The target is a YopX domain-containing protein from Lactobacillus. Its binding site spans helices, strands and loops, and mixes aromatic side chains with charged ones.

Target sequence: MNDQIKRGVVYNKVVNGRRFVVTRNGFDVSPEERKFYKNLARDWYCGYMQILPSDKEYALLRDDEDDLNGFYESDHIGDIYGIGGITFMGKFKIWPYEGYYLGFDTAHYFSRDVTEEEVIKATLDMEKGLEK

Starting minibinder sequence: SKVTEAEKEAAKELEELAKEAQAKFREYAEENGMSERSKQRILALLERIEKYARAVREGRRGRPVYVFGPQPDDATLTMEDSFIAVEDIREAMR

Co-folded model of the target and the binder:
């Protein structure tokens, strides 16, 4: 058994009807590839906050990848940042996660040392950025 | 917010580095007999970085650079990450 933390969903809670999900992810890279991914050959986290139909931000959600450029160039999603900004906007279709989500990831160099606890806290704190 | 002139200049450098790394990596992979899977994964990453850099150089915010492809749980790269990724690939070929 690998002595490291297992990959997968590490946090999954519904708070006031809103789902928050944190995953731990990693690459399966061959030994011959690993040296090319020196700074990327590690596990990272993704944090996701569900956006509900009652949220003002719901009207801004898109599945179209081209709209992500507009997302980064505008403040349509206000003060919702996670750690390092939003890198996911889209729909999960697999039970029990069905719905629209905004998300971030810690696969970036600046976030390489962020802990699981910090990611969970940052994911929950995304709710504070929702427009009243 | 709009892409700054400083960002466009950095993107120009990144675009050229990504193009150069692709050419050098193709030679390296052939000379070292790398598997087709590994070769294509690394080339695809460099191509995505090049396309991102080109978009930024042209004044557009780039979409996230996914290491393997657009998936919710894939690693994404900022411009800083992209420079580091290209440099890591270049260093690995020495």
């Amino acid at each position: 058994m690998n002595d490291q933390i297992k990959r997968g969903v590490v946090y999954n809670k519904v708070v006031n009807g809103r789902r928050f999900v944190v995953t731990r992810n990693g690459f399966d890279v061959s030994p011959e590839e690993r040296k090319f991914y020196k700074n990327l050959a590690r596990d990272w986290y993704c944090g996701y906050m569900q956006i509900l139909p009652s949220d003002k931000e719901y009207a801004l959600l898109r599945d179209d990848e081209d709209d992500l450029n507009g997302f980064y160039e505008s403040d349509h999603i206000g003060d919702i940042y996670g750690i390092g900004g939003i890198t996911f906007m889209g729909k999960f279709k697999i039970w029990p996660y069905e719905g629209y989500y905004l998300g971030f990831d810690t696969a970036h160099y600046f976030s390489r040392d962020v802990t699981e606890e910090e990611v969970i806290k940052a994911t929950l704190d995304m709710e504070k950025g929702l427009e009243k | 917010s709009k892409v700054t002139e400083a960002e466009k200049e950095a993107a120009k450098e990144l675009e050229e580095l990504a193009k150069e790394a692709q050419a050098k990596f193709r030679e390296y992979a052939e000379e070292n007999g790398m598997s087709e899977r590994s070769k294509q994964r690394i080339l695809a990453l460099l191509e995505r970085i090049e396309k991102y850099a080109r978009a930024v150089r042209e004044g557009r915010r780039g979409r996230p650079v996914y290491v393997f492809g657009p998936q919710p749980d894939d690693a994404t790269l900022t411009m800083e990450d992209s420079f580091i990724a290209v440099e890591d690939i270049r260093e690995a070929m020495r």

All structures and effects here come from computed models, with nothing measured. Each mutant is compared with the parent, the best design so far, and mutations always refer to the binder.

## Mutant 1: D81N

Asp81, in binder helix 3, hydrogen-bonds to target His108 and the Tyr109 backbone. Is predicted binding preserved, improved or reduced following D81N?

Result: Reduced, so the parent stays. Asn81 loses those bonds, only grazing target Leu40 and Ala107, and the binder shifts position. This spot probably favors a carboxylate over a neutral amide.

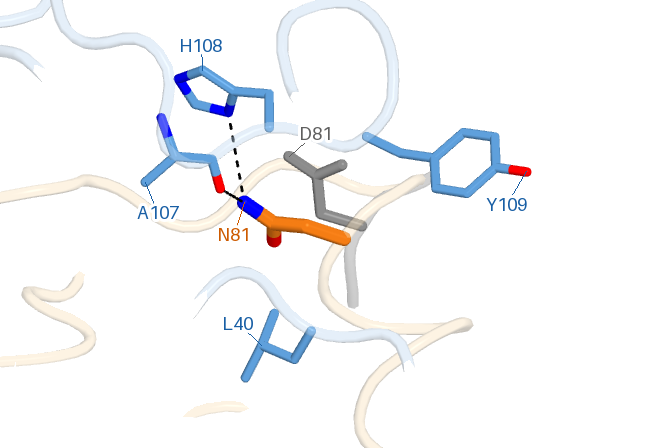
D81N near target Leu40, Ala107, His108 and Tyr109, with the old side chain gray, the new one orange and target residues blue. Here and below, any dashes link polar atoms that lie close in one sampled model; the text goes by what most predictions agree on, which may be fewer bonds.

## Mutant 2: I89L

Ile89, in helix 3, rests against target Phe36. What happens to predicted binding with I89L?

Result: It stays put, and the mutation is dropped. Leu89 also meets Phe36, suggesting that either aliphatic shape suits this ring.

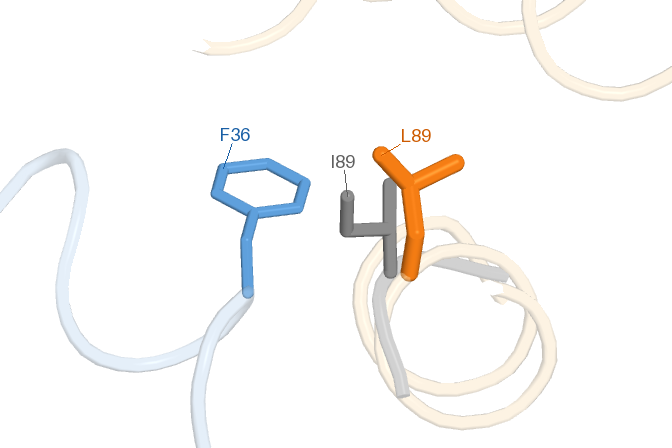
I89L beside target Phe36.

## Mutant 3: G59F

Loop residue Gly59 makes no lasting target contact. Would G59F tighten or loosen the modelled grip?

Result: Neither, likely, and the parent stays. The added ring finds no steady partner on the target.

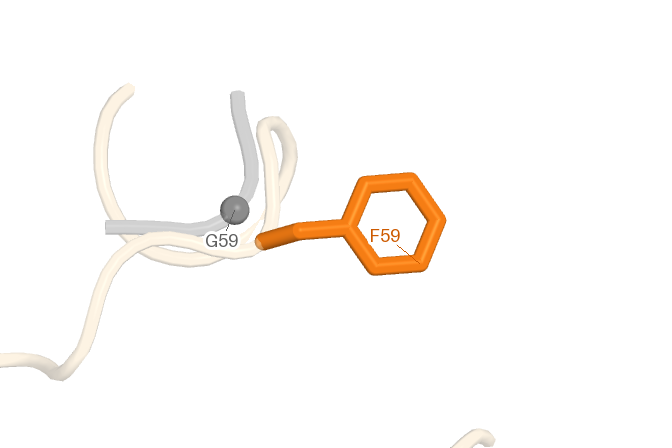
G59F, with no target residue close enough to draw.

## Mutant 4: D73G

Loop residue Asp73 touches target Asn25 and hydrogen-bonds through its backbone to Trp44. Does D73G make this a weaker binder in the model?

Result: Not weaker; stronger, in fact, and it becomes the parent. Gly73 keeps the Trp44 bond and takes over a backbone bond to target Tyr48 from binder Pro72. Glycine's flexibility may help the loop settle against these strand residues.

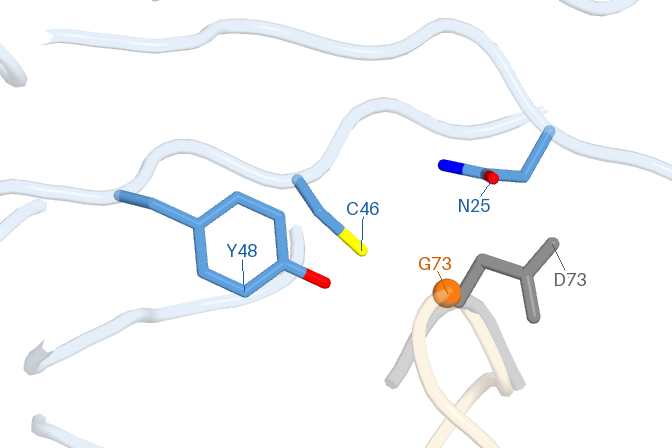
D73G with target Asn25, Cys46 and Tyr48.

## Mutant 5: Y28E, R37G, P64D

Tyr28, in helix 1, hydrogen-bonds to target Lys35 and leans on Phe36. Arg37, in helix 2, forms a salt bridge with target Glu33, and loop residue Pro64 touches target Tyr72. How does predicted binding respond to Y28E, R37G and P64D together?

Result: It is reduced, and the parent stays. None of the new residues holds a steady contact. The lost packing and charge pairing probably cost something, but the blame cannot be divided.

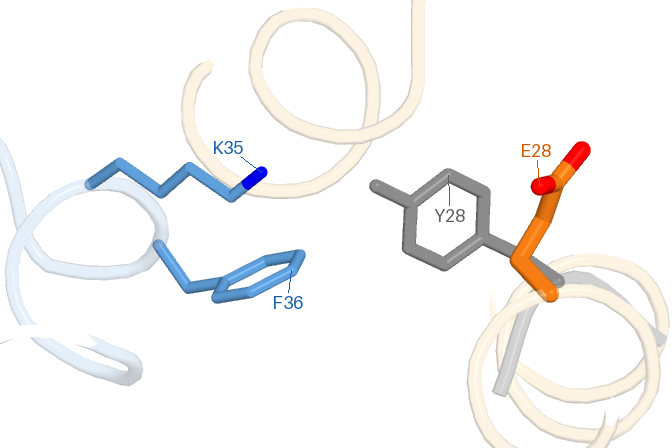
Y28E with target Lys35 and Phe36.

## Mutant 6: F68N

Loop residue Phe68 lies against target Phe27 and Tyr37. Suppose we introduce F68N: what happens to predicted binding?

Result: It holds steady, and Phe68 is kept. Asn68 touches only Phe27. Binder Arg41 now also reaches that ring and binder Arg63 pairs with target Asp66, which may compensate.

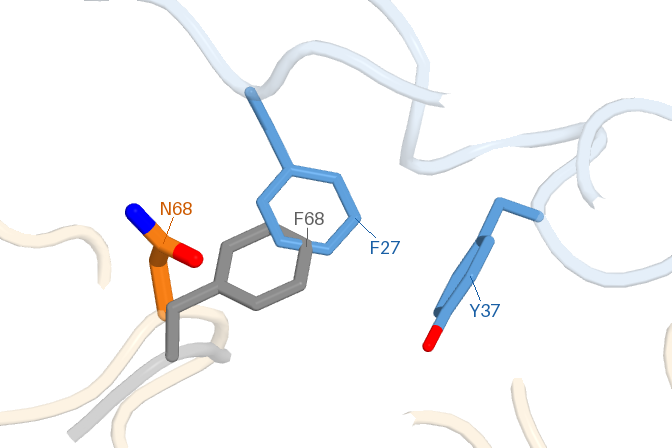
F68N with target Phe27 and Tyr37.

## Mutant 7: F68W, P72L, A75W

In the binder's long loop, Phe68 meets target Phe27 and Tyr37, Pro72 meets Phe92, and Ala75 meets Trp44. Would F68W, P72L and A75W tighten or loosen the predicted grip?

Result: Loosen it, so all are dropped. Trp68 loses target Tyr37, Leu72 adds Tyr97, and Trp75 adds Phe27, Leu40 and Ala107. The backbone bond to target Trp44 moves from binder Gly73 to Asp74, hinting that the combined bulk displaces the loop.

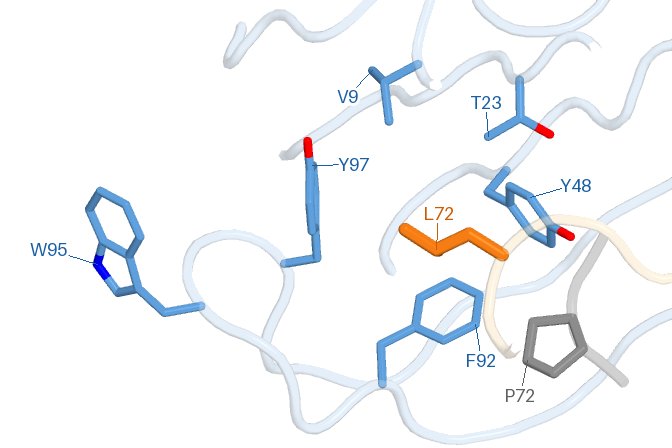
P72L among target Val9, Thr23, Tyr48, Phe92, Trp95 and Tyr97.

## Mutant 8: M93Y

Met93, at the end of helix 3, only brushes target Phe36. Is M93Y predicted to weaken binding?

Result: No, it strengthens it, and this mutant becomes the parent. Tyr93 also just brushes Phe36, so the contacts do not explain the gain.

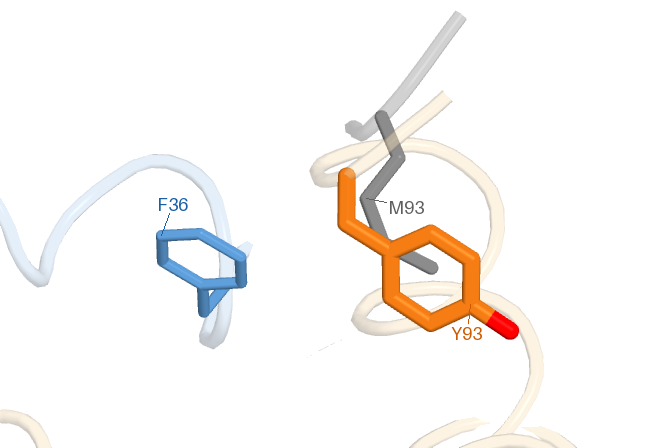
M93Y near target Phe36.

## Mutant 9: A75P, T78N, I84R

Loop residues Ala75 and Thr78 touch target Trp44 and His108 respectively, while Ile84, in helix 3, touches target Asn39. Is predicted binding preserved, improved or reduced following A75P, T78N and I84R?

Result: Reduced, and the parent stays. Pro75 keeps target Trp44, Asn78 only skims His108 and Phe110, and Arg84 trades Asn39 for Tyr109. This mutant alone cannot show which mutation is responsible.

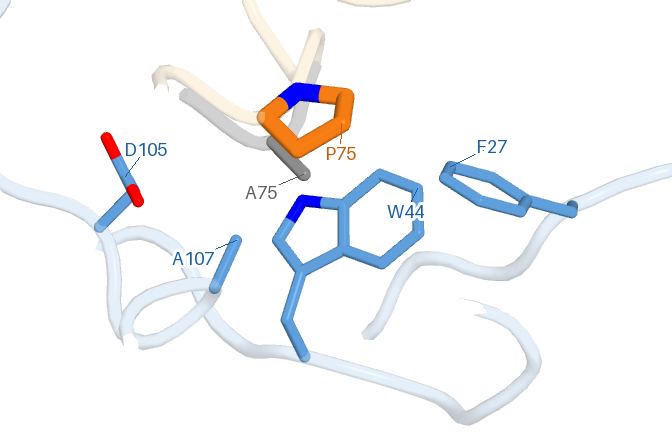
A75P with target Phe27, Trp44, Asp105 and Ala107.

## Mutant 10: F68V

In the current parent, Phe68 contacts target Phe27. What does F68V do to predicted binding?

Result: Binding decreases, so Phe68 stays. Val68 still touches Phe27, leaving no clear explanation in the contacts. Since asparagine was tolerated earlier, losing the ring is not a sufficient reason; valine's branching near the backbone may suit this loop poorly.

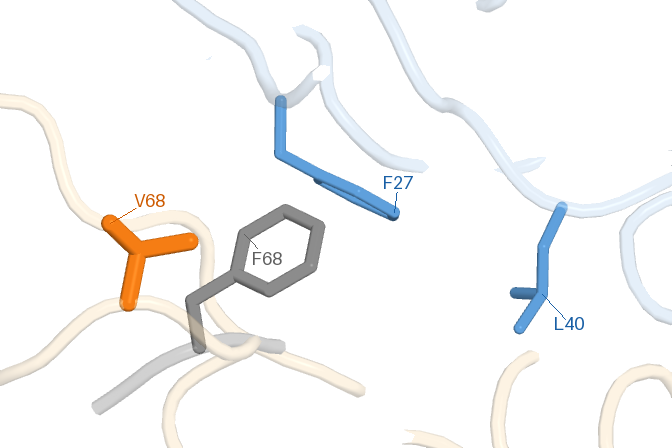
F68V with target Phe27 and Leu40.

## Mutant 11: A75Y

Ala75 sits against target Trp44. Would A75Y tighten or loosen the modelled grip?

Result: Loosen it, and the parent stays. Tyr75 adds target Leu40 and Ala107, but binder Pro72 loses target Phe88 and binder Thr78 loses target His108. A large ring here probably pushes neighboring loop residues away.

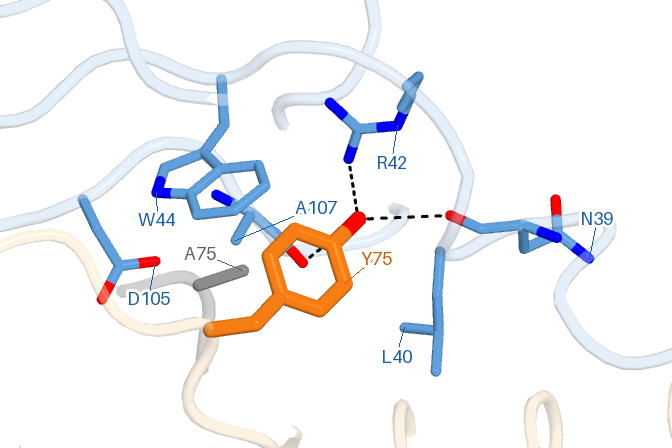
A75Y among target Asn39, Leu40, Arg42, Trp44, Asp105 and Ala107.

## Mutant 12: Y66H, A75P, D81E

Loop residue Tyr66 hydrogen-bonds to the backbone of target Thr87, Ala75 touches target Trp44, and Asp81 hydrogen-bonds to target His108. Do Y66H, A75P and D81E make a weaker binder in the model?

Result: No, a stronger one, and all three enter the parent. His66 and Pro75 preserve the old contacts, while Glu81 both bonds to His108 and lies against it. A longer acid or a stiffer loop could help, but no mutation can be credited alone.

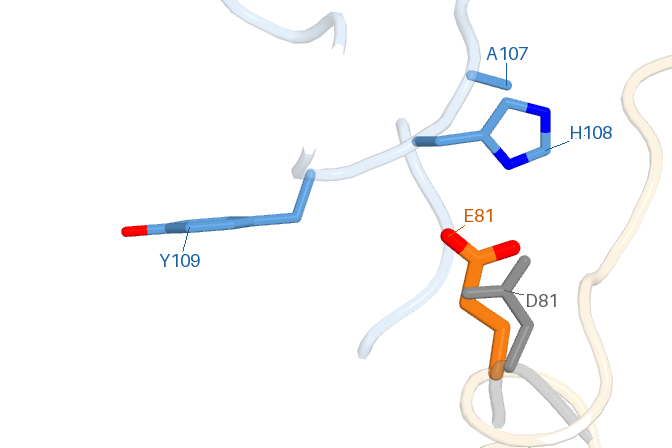
D81E with target Ala107, His108 and Tyr109.

## Mutant 13: V67F

Loop residue Val67 contacts target Leu40. Is predicted binding preserved, improved or reduced following V67F?

Result: Reduced, so Val67 stays. Phe67 adds target Phe27 and Tyr37, but binder Phe68 loses Tyr37. The adjacent rings may compete for the same surface.

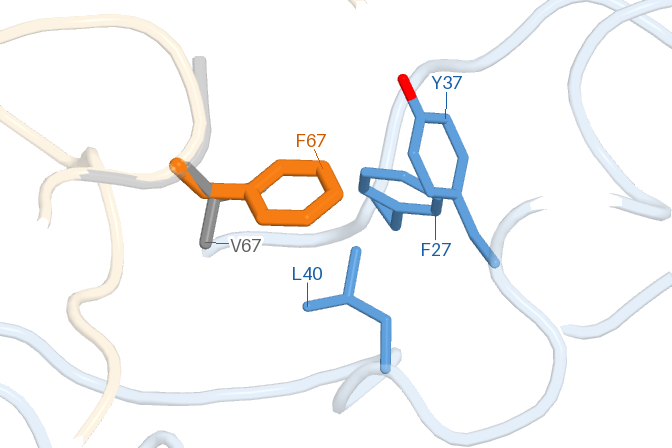
V67F with target Phe27, Tyr37 and Leu40.

## Mutant 14: T78N

Thr78 now only grazes target His108 and Phe110. What happens to predicted binding with T78N alone?

Result: It decreases, and the parent stays. Asn78 has no lasting target contact. So little is lost directly that threonine may matter for loop shape, and this mutation may also have contributed to the decline of mutant 9.

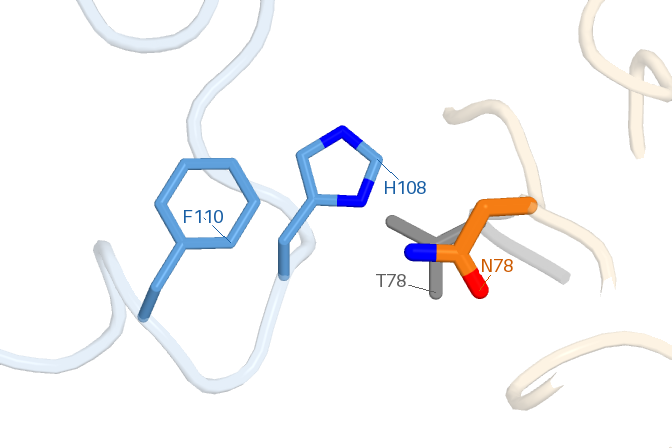
T78N near target His108 and Phe110.

## Mutant 15: R94Q

Arg94, the binder's C-terminal residue, has no steady target partner. Would R94Q tighten or loosen the predicted grip?

Result: Neither, likely, and Arg94 is kept. Gln94 is equally unengaged, so the charge here seems to matter little.

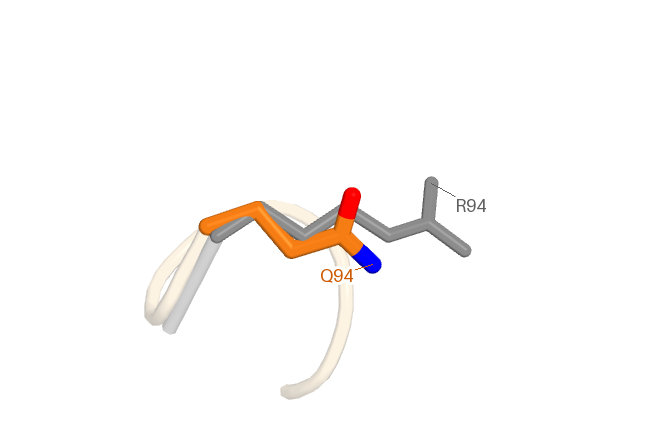
R94Q, with no target residue near enough to show.

## Mutant 16: F68N, D74Q, A92G

Phe68 now nestles among target Phe27, Val29, Tyr37 and Leu40. Loop residue Asp74 skims target Trp44, Cys46 and Asp105. Ala92, in helix 3, touches target Lys35 and Phe36, with a backbone bond to Lys35. Are F68N, D74Q and A92G predicted to weaken binding?

Result: Yes, greatly, and the parent stays. Asn68 retains only Phe27, Gln74 remains peripheral, and Gly92 keeps its bond but loses its packing. F68N was neutral earlier, but Phe68 has more to lose in this parent. Glycine may also destabilize the helix, and the effects cannot be separated.

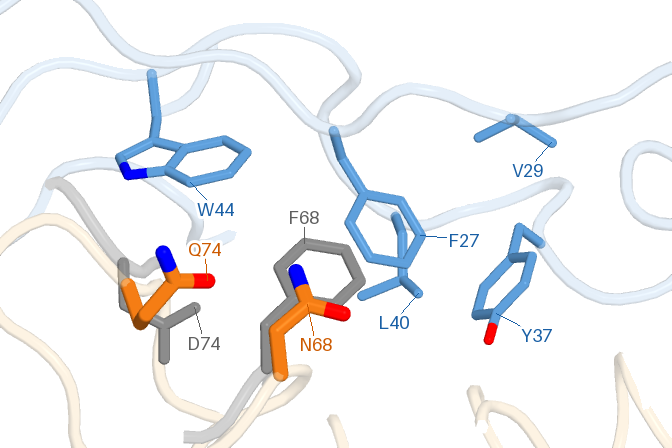
F68N and D74Q with target Phe27, Val29, Tyr37, Leu40 and Trp44.

## The resulting design

The best design is mutant 12, carrying Y66H, D73G, A75P, D81E and M93Y. It is predicted to bind far better than the starting design, with a confidently modelled interface.

Final sequence: SKVTEAEKEAAKELEELAKEAQAKFREYAEENGMSERSKQRILALLERIEKYARAVREGRRGRPVHVFGPQPGDPTLTMEESFIAVEDIREAYR

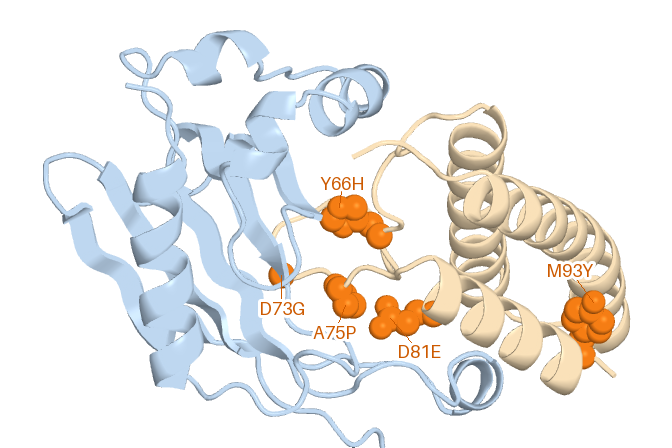
The whole final complex, with the target pale blue, the binder pale orange and side chains that differ from the start as orange spheres.

## What this target wants

The predictions favor nonpolar cover for target Phe36, supplied by binder Phe25, Tyr28, Met34, Ile42, Ile89 and Ala92, with leucine tolerated at 89. Tyrosine is preferred to methionine at nearby 93, for unclear reasons. Polar partners surround this patch: binder Ser35 and Ser38 bond to target Glu32, binder Arg41 pairs with target Glu33, and binder Asp88 bonds to target Asn39. At binder position 81, the models favor an acid facing target His108.

In the binder's long loop, they favor Val67 and Phe68 on the hydrophobic patch around target Phe27 and Leu40, although asparagine at 68 was tolerated in an earlier parent. Binder Gly73 offers backbone bonds to target Trp44 and Tyr48, and a compact alanine or proline at 75 fits against Trp44. Binder Pro72 covers target Phe88 and Phe92, while binder His66 and Thr76 bond to target Thr87 and Asp105 respectively.

The predictions argue against phenylalanine at 67, valine at 68, large rings at 75, and asparagine at 78 or 81. In this loop, extra bulk tends to gain contacts at its neighbors' expense.